# Tuning a Nanobody Against a Putative Lactoylglutathione Lyase

The target is a putative lactoylglutathione lyase from *Gallaecimonas pentaromativorans*; the sequence used may be one domain of it.

Target sequence: MKTQTMVLFYVNDCAKSQALYQALLARPAAQHSTDFAMFALDGGSFVALKSRQSVLPETLPAAGAAELVLLVGDISDVNRSFEHWRELGLRITQQPQAMPFGYTFVAEDFDGHLLRVCCPAK

The binder is a nanobody, a single antibody domain that binds mainly through three loops, CDR1 to CDR3. It is numbered sequentially along the chain, not by an antibody scheme.

Starting design: QVQLVESGGGSVQAGGSLRLSCAASGTISSFFAVGWFRQAPGKEREGVAALNQKINYAYYADSVKGRFTVSLDNAKNTVYLQMNSLKPEDTALYYCAATYKYSLYVLEVEKMDYWGQGTQVTVSA

In the starting model, CDR2 lies along a target helix: I55 rests against A19, L20 and A23, and also F110, while Y57 covers A15, K16 and A19. Y59 touches K16 and F110, and K54 touches L88. From CDR3, L104 nestles among L20, G89, L90, D109 and F110, and its backbone hydrogen-bonds with that of G89. Y102 lies on R86 and E87, and Y105 hydrogen-bonds to the backbone of F110. F32 in CDR1 covers L88 and G89.

All structures and binding effects described here are computed predictions, not measurements. Each round tests its swaps on the current lead, the best design so far; the starting design is the first.

## Round 1: F32N/Y102K/S103G/Y105F

Four swaps arrive together. F32 covers L88 and G89, Y102 lies on R86 and E87, S103 grazes G89, and Y105 hydrogen-bonds to the backbone of F110. What happens when all four change?

The set is predicted to be very harmful, and the lead stays as it was. The model finds no trustworthy placement, so there are no new contacts to read. K102 would sit near R86, and two positive charges probably repel, but the bundle cannot show which swap matters most.

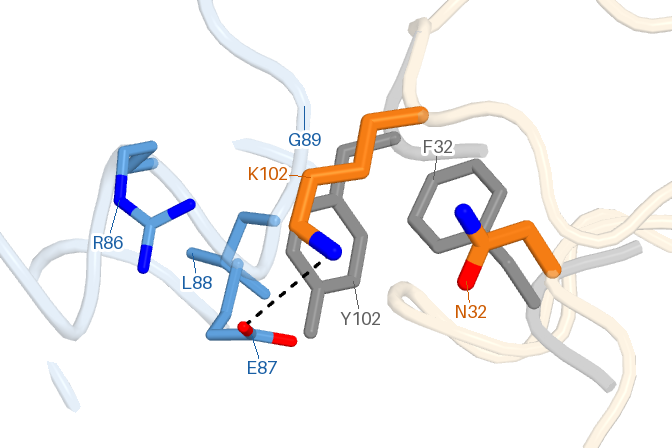
F32N and Y102K beside the target's R86, E87, L88 and G89, with old side chains in gray, new ones in orange and target residues in blue. Only one of the repeated predictions is pictured each time, with dashes for its possible hydrogen bonds; some don't hold up in repeat predictions, and the text doesn't count them.

## Round 2: N52Y

N52, in CDR2, only brushes the target's L88. The swap puts a large aromatic ring there.

The calculation strongly disfavors it, and the lead is unchanged. Y52 has no reliable modelled position. Tyrosine is much larger than asparagine, so crowding is a likely reason.

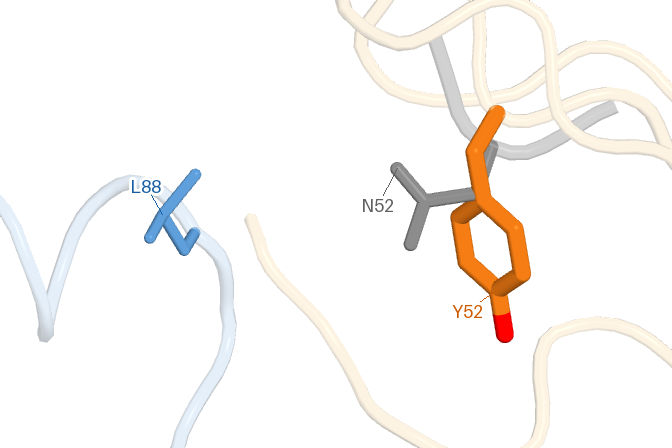
N52Y laid onto the earlier design's pose, near the target's L88.

## Round 3: Y102G/S103D/L104F/Y105I

This round rewrites a stretch of CDR3. Y102 covers R86 and E87, S103 grazes G89, L104 sits among L20, G89, L90, D109 and F110, and Y105 hydrogen-bonds to the backbone of F110.

Together the swaps are computed to be highly unfavorable, so the lead keeps its original CDR3. The modelled complex is too uncertain to show replacement contacts. G102 has no side chain to cover R86 and E87, which may contribute, but no single swap can be blamed.

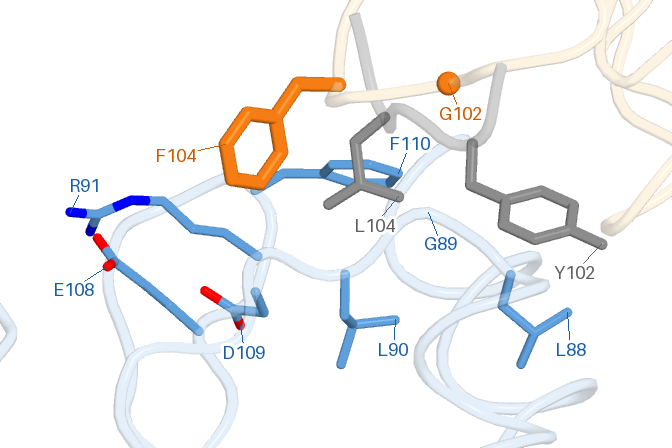
L104F and Y102G near target residues L88, G89, L90, E108, D109 and F110.

## Round 4: L104W

Here L104 changes alone. Its side chain touches L20, G89, L90, D109 and F110, and its backbone bonds with G89. Tryptophan is also greasy, but far larger.

The modelled interaction gets much weaker, and L104 stays. No dependable contacts emerge for W104. The likely problem is bulk: the space that holds leucine may not admit a double ring.

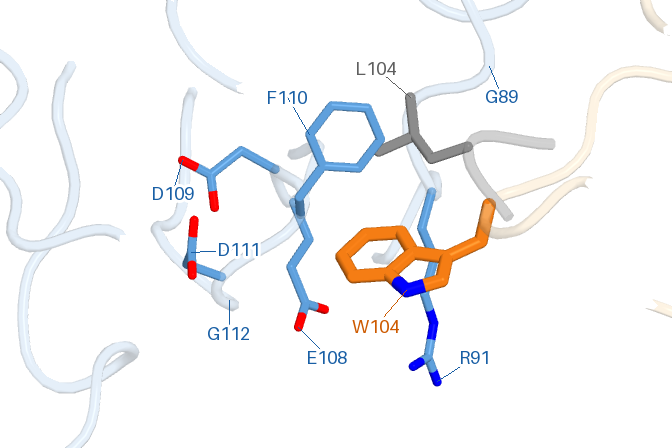
L104W near target residues G89, E108, D109 and F110.

## Round 5: I55N

I55 sits in CDR2 against A19, L20, A23 and F110, a largely greasy patch of the target. Asparagine is a little smaller and polar.

This swap is predicted to diminish binding greatly, and the lead keeps I55. N55 cannot be placed with any certainty. A polar side chain probably gains little from such greasy neighbors.

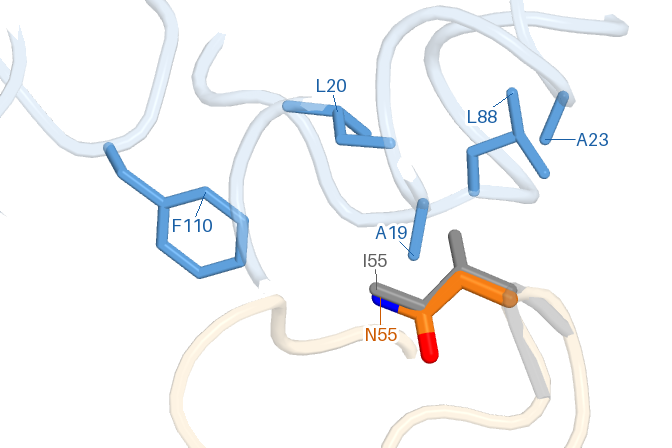
I55N laid onto the earlier design's pose, near the target's A19, L20, A23 and F110.

## Round 6: L104R

L104 is tested again, this time with a long, positively charged side chain. The target's D109 is among its neighbors, but so are the greasy L20, L90 and F110.

The calculation disfavors arginine by a wide margin, leaving the lead as it was. The model settles on no clear position for R104. Any attraction to D109 apparently does not repay the cost of putting a charge among greasy residues.

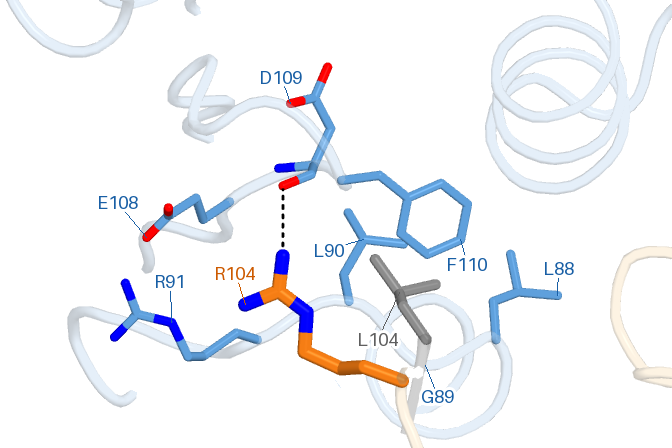
L104R near target residues L88, G89, L90, E108, D109 and F110.

## Round 7: I55Y

I55 still touches A19, L20, A23 and F110. Tyrosine offers more surface, plus a hydroxyl group.

It is predicted to be very harmful, and I55 remains in the lead. The new ring has no credible modelled contacts. Its size is the simplest explanation, since the helix face that suits isoleucine may have no room for it.

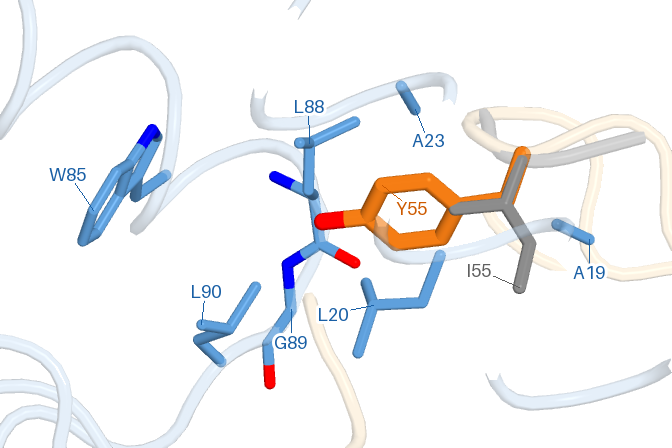
I55Y laid onto the earlier design's pose, near the target's A19, L20, A23 and L88.

## Round 8: I55L/Y57F/Y59E/L104F

Four contact residues change at once. I55 touches A19, L20, A23 and F110; Y57 covers A15, K16 and A19; Y59 touches K16 and F110; L104 sits among L20, G89, L90, D109 and F110.

The combination is computed to be severely unfavorable, and none of it is carried forward. No convincing arrangement of the complex remains. F104 is bulkier than leucine and may be part of the trouble, but the other three swaps cannot be judged from this result.

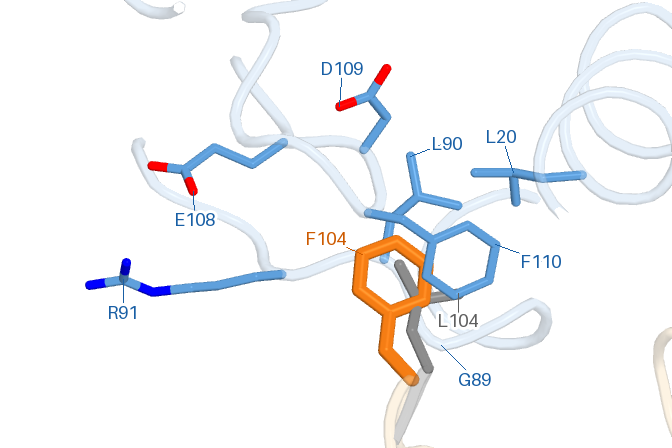
L104F near target residues L20, G89, L90, D109 and F110.

## Round 9: I55W

The last single swap at I55 brings the largest natural side chain to A19, L20, A23 and F110.

The modelled interaction gets weaker, a plain loss though not among the largest, and the lead stands. W55 has no firm placement. Excess size again seems the likeliest reason.

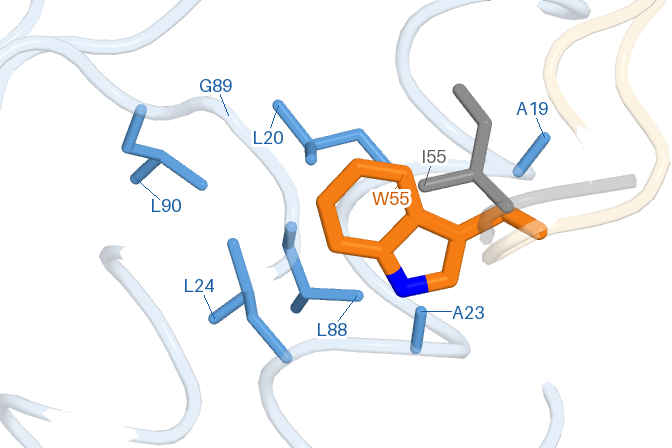
I55W laid onto the earlier design's pose, near the target's A19, L20, A23 and L88.

## Round 10: Y57F

Y57 covers A15, K16 and A19 on the target helix. Phenylalanine keeps the ring and drops only the hydroxyl.

The swap is predicted to be harmless, with essentially no change, so Y57 stays in the lead. F57 touches the same three residues. The ring probably supplies most of what matters here, and the hydroxyl little.

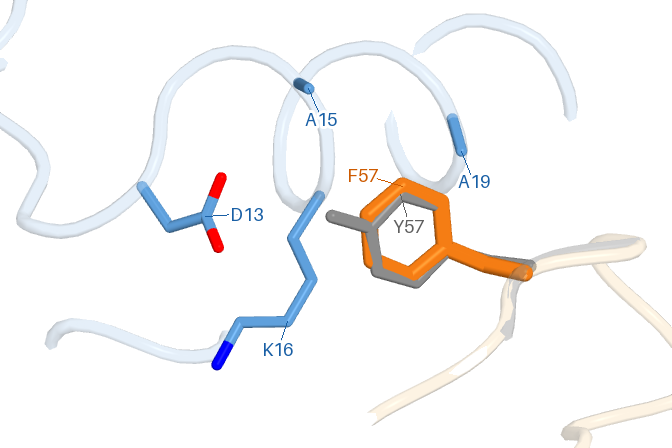
Y57F near target residues D13, A15, K16 and A19.

## Round 11: Y57H

The same tyrosine, over A15, K16 and A19, now gives way to histidine, a smaller and more polar ring.

On this lead the calculation strongly disfavors the swap, and Y57 is kept. H57 has no reliable modelled position. The contacts do not explain why.

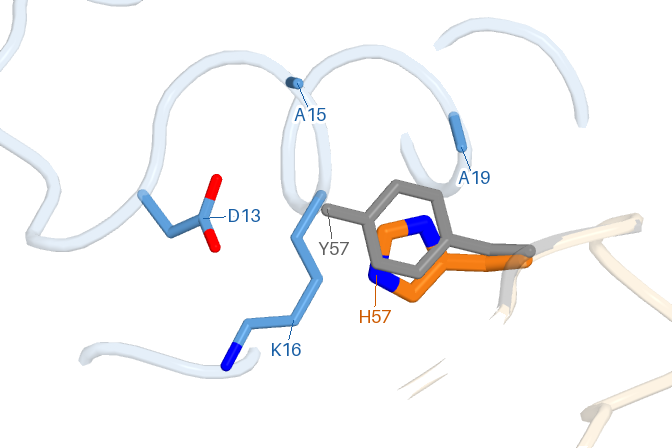
Y57H laid onto the earlier design's pose, near the target's D13, A15, K16 and A19.

## Round 12: K54N

K54, in CDR2, lies against the target's L88. Asparagine is shorter and uncharged.

This is predicted to be very harmful, so K54 stays. The model offers no dependable view of N54. Lost reach is one possible cause, but a single contact with L88 hardly accounts for so large a drop.

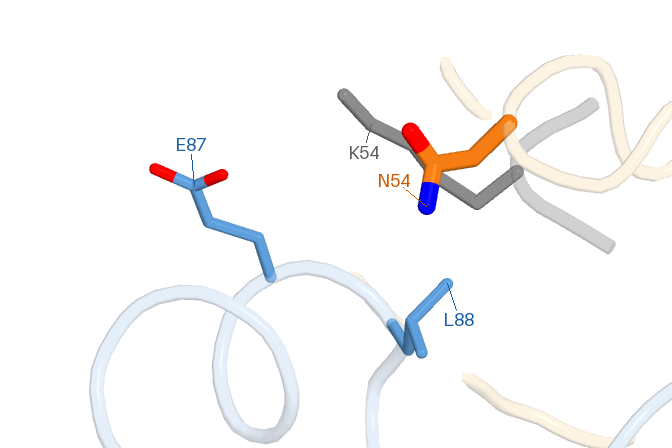
K54N near target residues E87 and L88.

## Round 13: Y57N

Y57 changes once more, losing its ring altogether above A15, K16 and A19.

Binding is predicted to diminish sharply, and the lead is unchanged. N57 finds no trustworthy place. A small polar side chain probably cannot replace the contact surface of an aromatic ring.

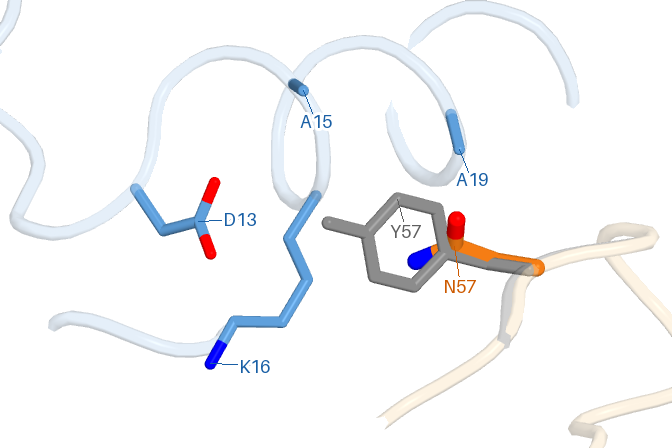
Y57N laid onto the earlier design's pose, near the target's D13, A15, K16 and A19.

## Round 14: Y59K

Y59 touches K16 and F110. Lysine exchanges its ring for a flexible, positively charged chain.

The swap is computed to be strongly unfavorable, and Y59 stays. K59 has no certain contacts. With the target's K16 so close, repulsion between like charges is a likely reason.

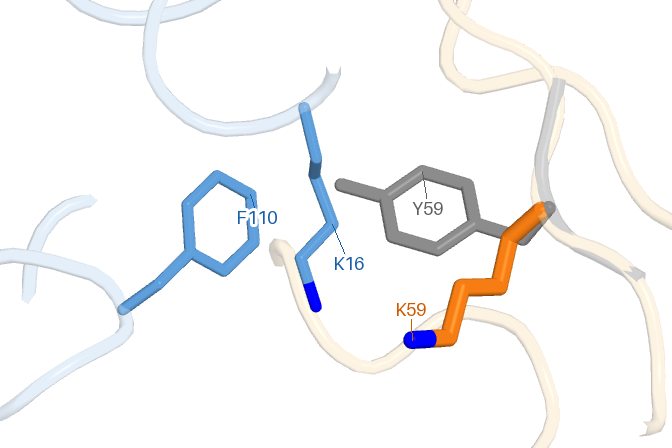
Y59K laid onto the earlier design's pose, near the target's K16 and F110.

## Round 15: Y59D

At the same position, beside K16 and F110, aspartate brings a negative charge on a short side chain.

This swap is predicted to boost binding by a large margin, and D59 is carried forward in a new current lead. D59 forms a salt bridge with K16, and K54 now also touches E87. In exchange, the contact between residue 59 and F110 disappears, as does Y105's hydrogen bond to F110. The opposite charges of D59 and K16 probably outweigh those losses.

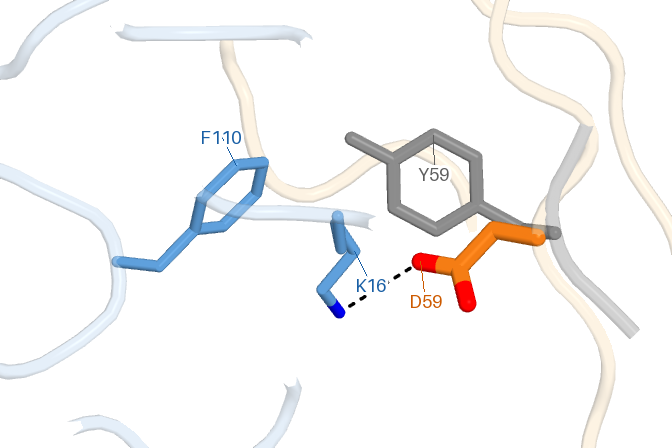
Y59D near target residues K16 and F110.

## Round 16: N52H

In the current lead, N52 makes no steady contact with the target. Histidine is larger and can still form hydrogen bonds.

The calculation favors it, and H52 joins D59 in the lead. The H52 side chain hydrogen-bonds to the backbone of L88, and Y105 regains its bond to the backbone of F110. A new polar contact where there was none is the likely benefit.

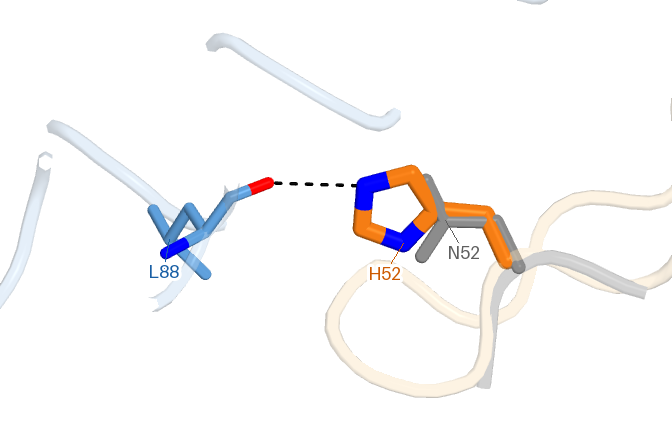
N52H near the target's L88.

## Round 17: E110D

E110, in CDR3, has no steady target contact. Aspartate keeps the negative charge on a shorter side chain.

The predicted effect is neutral, and E110 stays in the lead. D110 does not touch the target either, which fits a position away from the interface.

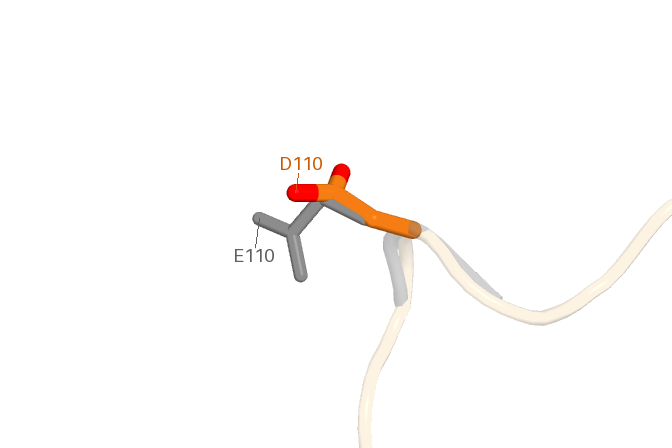
E110D in CDR3, with no target residue close enough to be drawn.

## Round 18: Y57H/A58P/V109P/E110D

Y57 covers A15, K16 and A19 and, in this lead, also hydrogen-bonds to D13. A58, V109 and E110 make no steady contact with the target.

Together the swaps are predicted to be helpful, a plain gain, and all four enter the lead. H57 keeps A15, K16 and A19 but loses the bond to D13. P58 just grazes K16, while D59 gains contact with it. K54 lets go of L88, and Y105 loses F110. The contacts alone do not explain the gain. Proline is rigid, so steadier loops are possible, but nothing here isolates that effect.

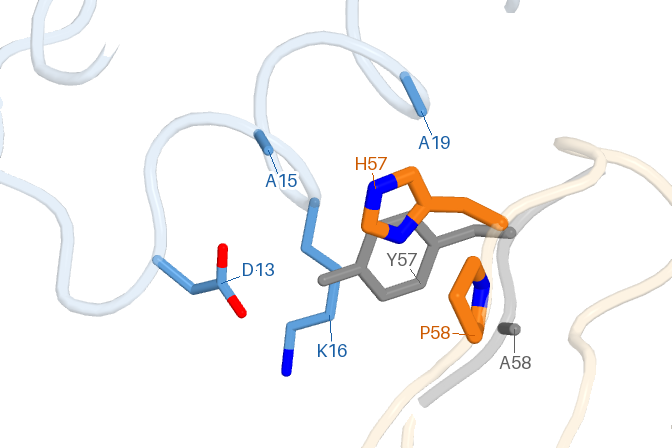
Y57H and A58P near target residues D13, A15, K16 and A19.

## The best design

The best design carries N52H, Y57H, A58P, Y59D, V109P and E110D, and is predicted to bind far better than the start. Its modelled interface is confident, and includes a salt bridge between the binder's K65 and the target's D13.

Final design: QVQLVESGGGSVQAGGSLRLSCAASGTISSFFAVGWFRQAPGKEREGVAALHQKINHPDYADSVKGRFTVSLDNAKNTVYLQMNSLKPEDTALYYCAATYKYSLYVLEPDKMDYWGQGTQVTVSA

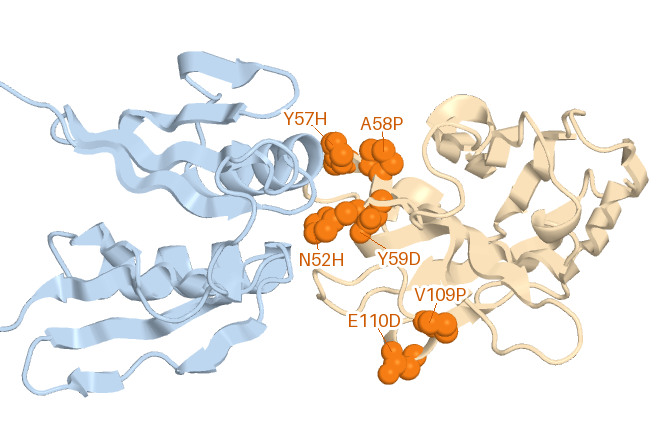
The whole final complex, with the target in pale blue, the binder in pale orange, and side chains that differ from the start as orange spheres.

## What this target wants from a binder

The predictions favor a greasy core of moderate size. At 55, isoleucine suits the patch around A19 and L20; asparagine, tyrosine and tryptophan all lose, and leucine was tried only in a bundle. At 104, leucine suits the space between L20, L90 and F110, while tryptophan and arginine are disfavored, and phenylalanine appeared only in failing bundles.

Around that core, charge matters. Position 59 faces K16 and favors aspartate over tyrosine, with lysine a poor choice. Glutamate there was never tested alone.

Position 52 favors histidine, which reaches the backbone of L88, over asparagine, and tyrosine looks too large. Position 57 favors a ring over A15, K16 and A19: phenylalanine matches tyrosine, and asparagine fails. Histidine depends on its setting, failing alone on the starting design but belonging to a winning set later.

K54 is best left alone, although its contact with L88 proves dispensable. F32 and Y102 cover L88, G89, R86 and E87 in the final model; they changed only in bundles, so keeping them is the cautious choice. Y105's bond to F110 comes and goes among the leads, so it seems less critical.

Away from the interface, E110D is neutral alone, and the value of the two prolines remains unseparated from that of their companions.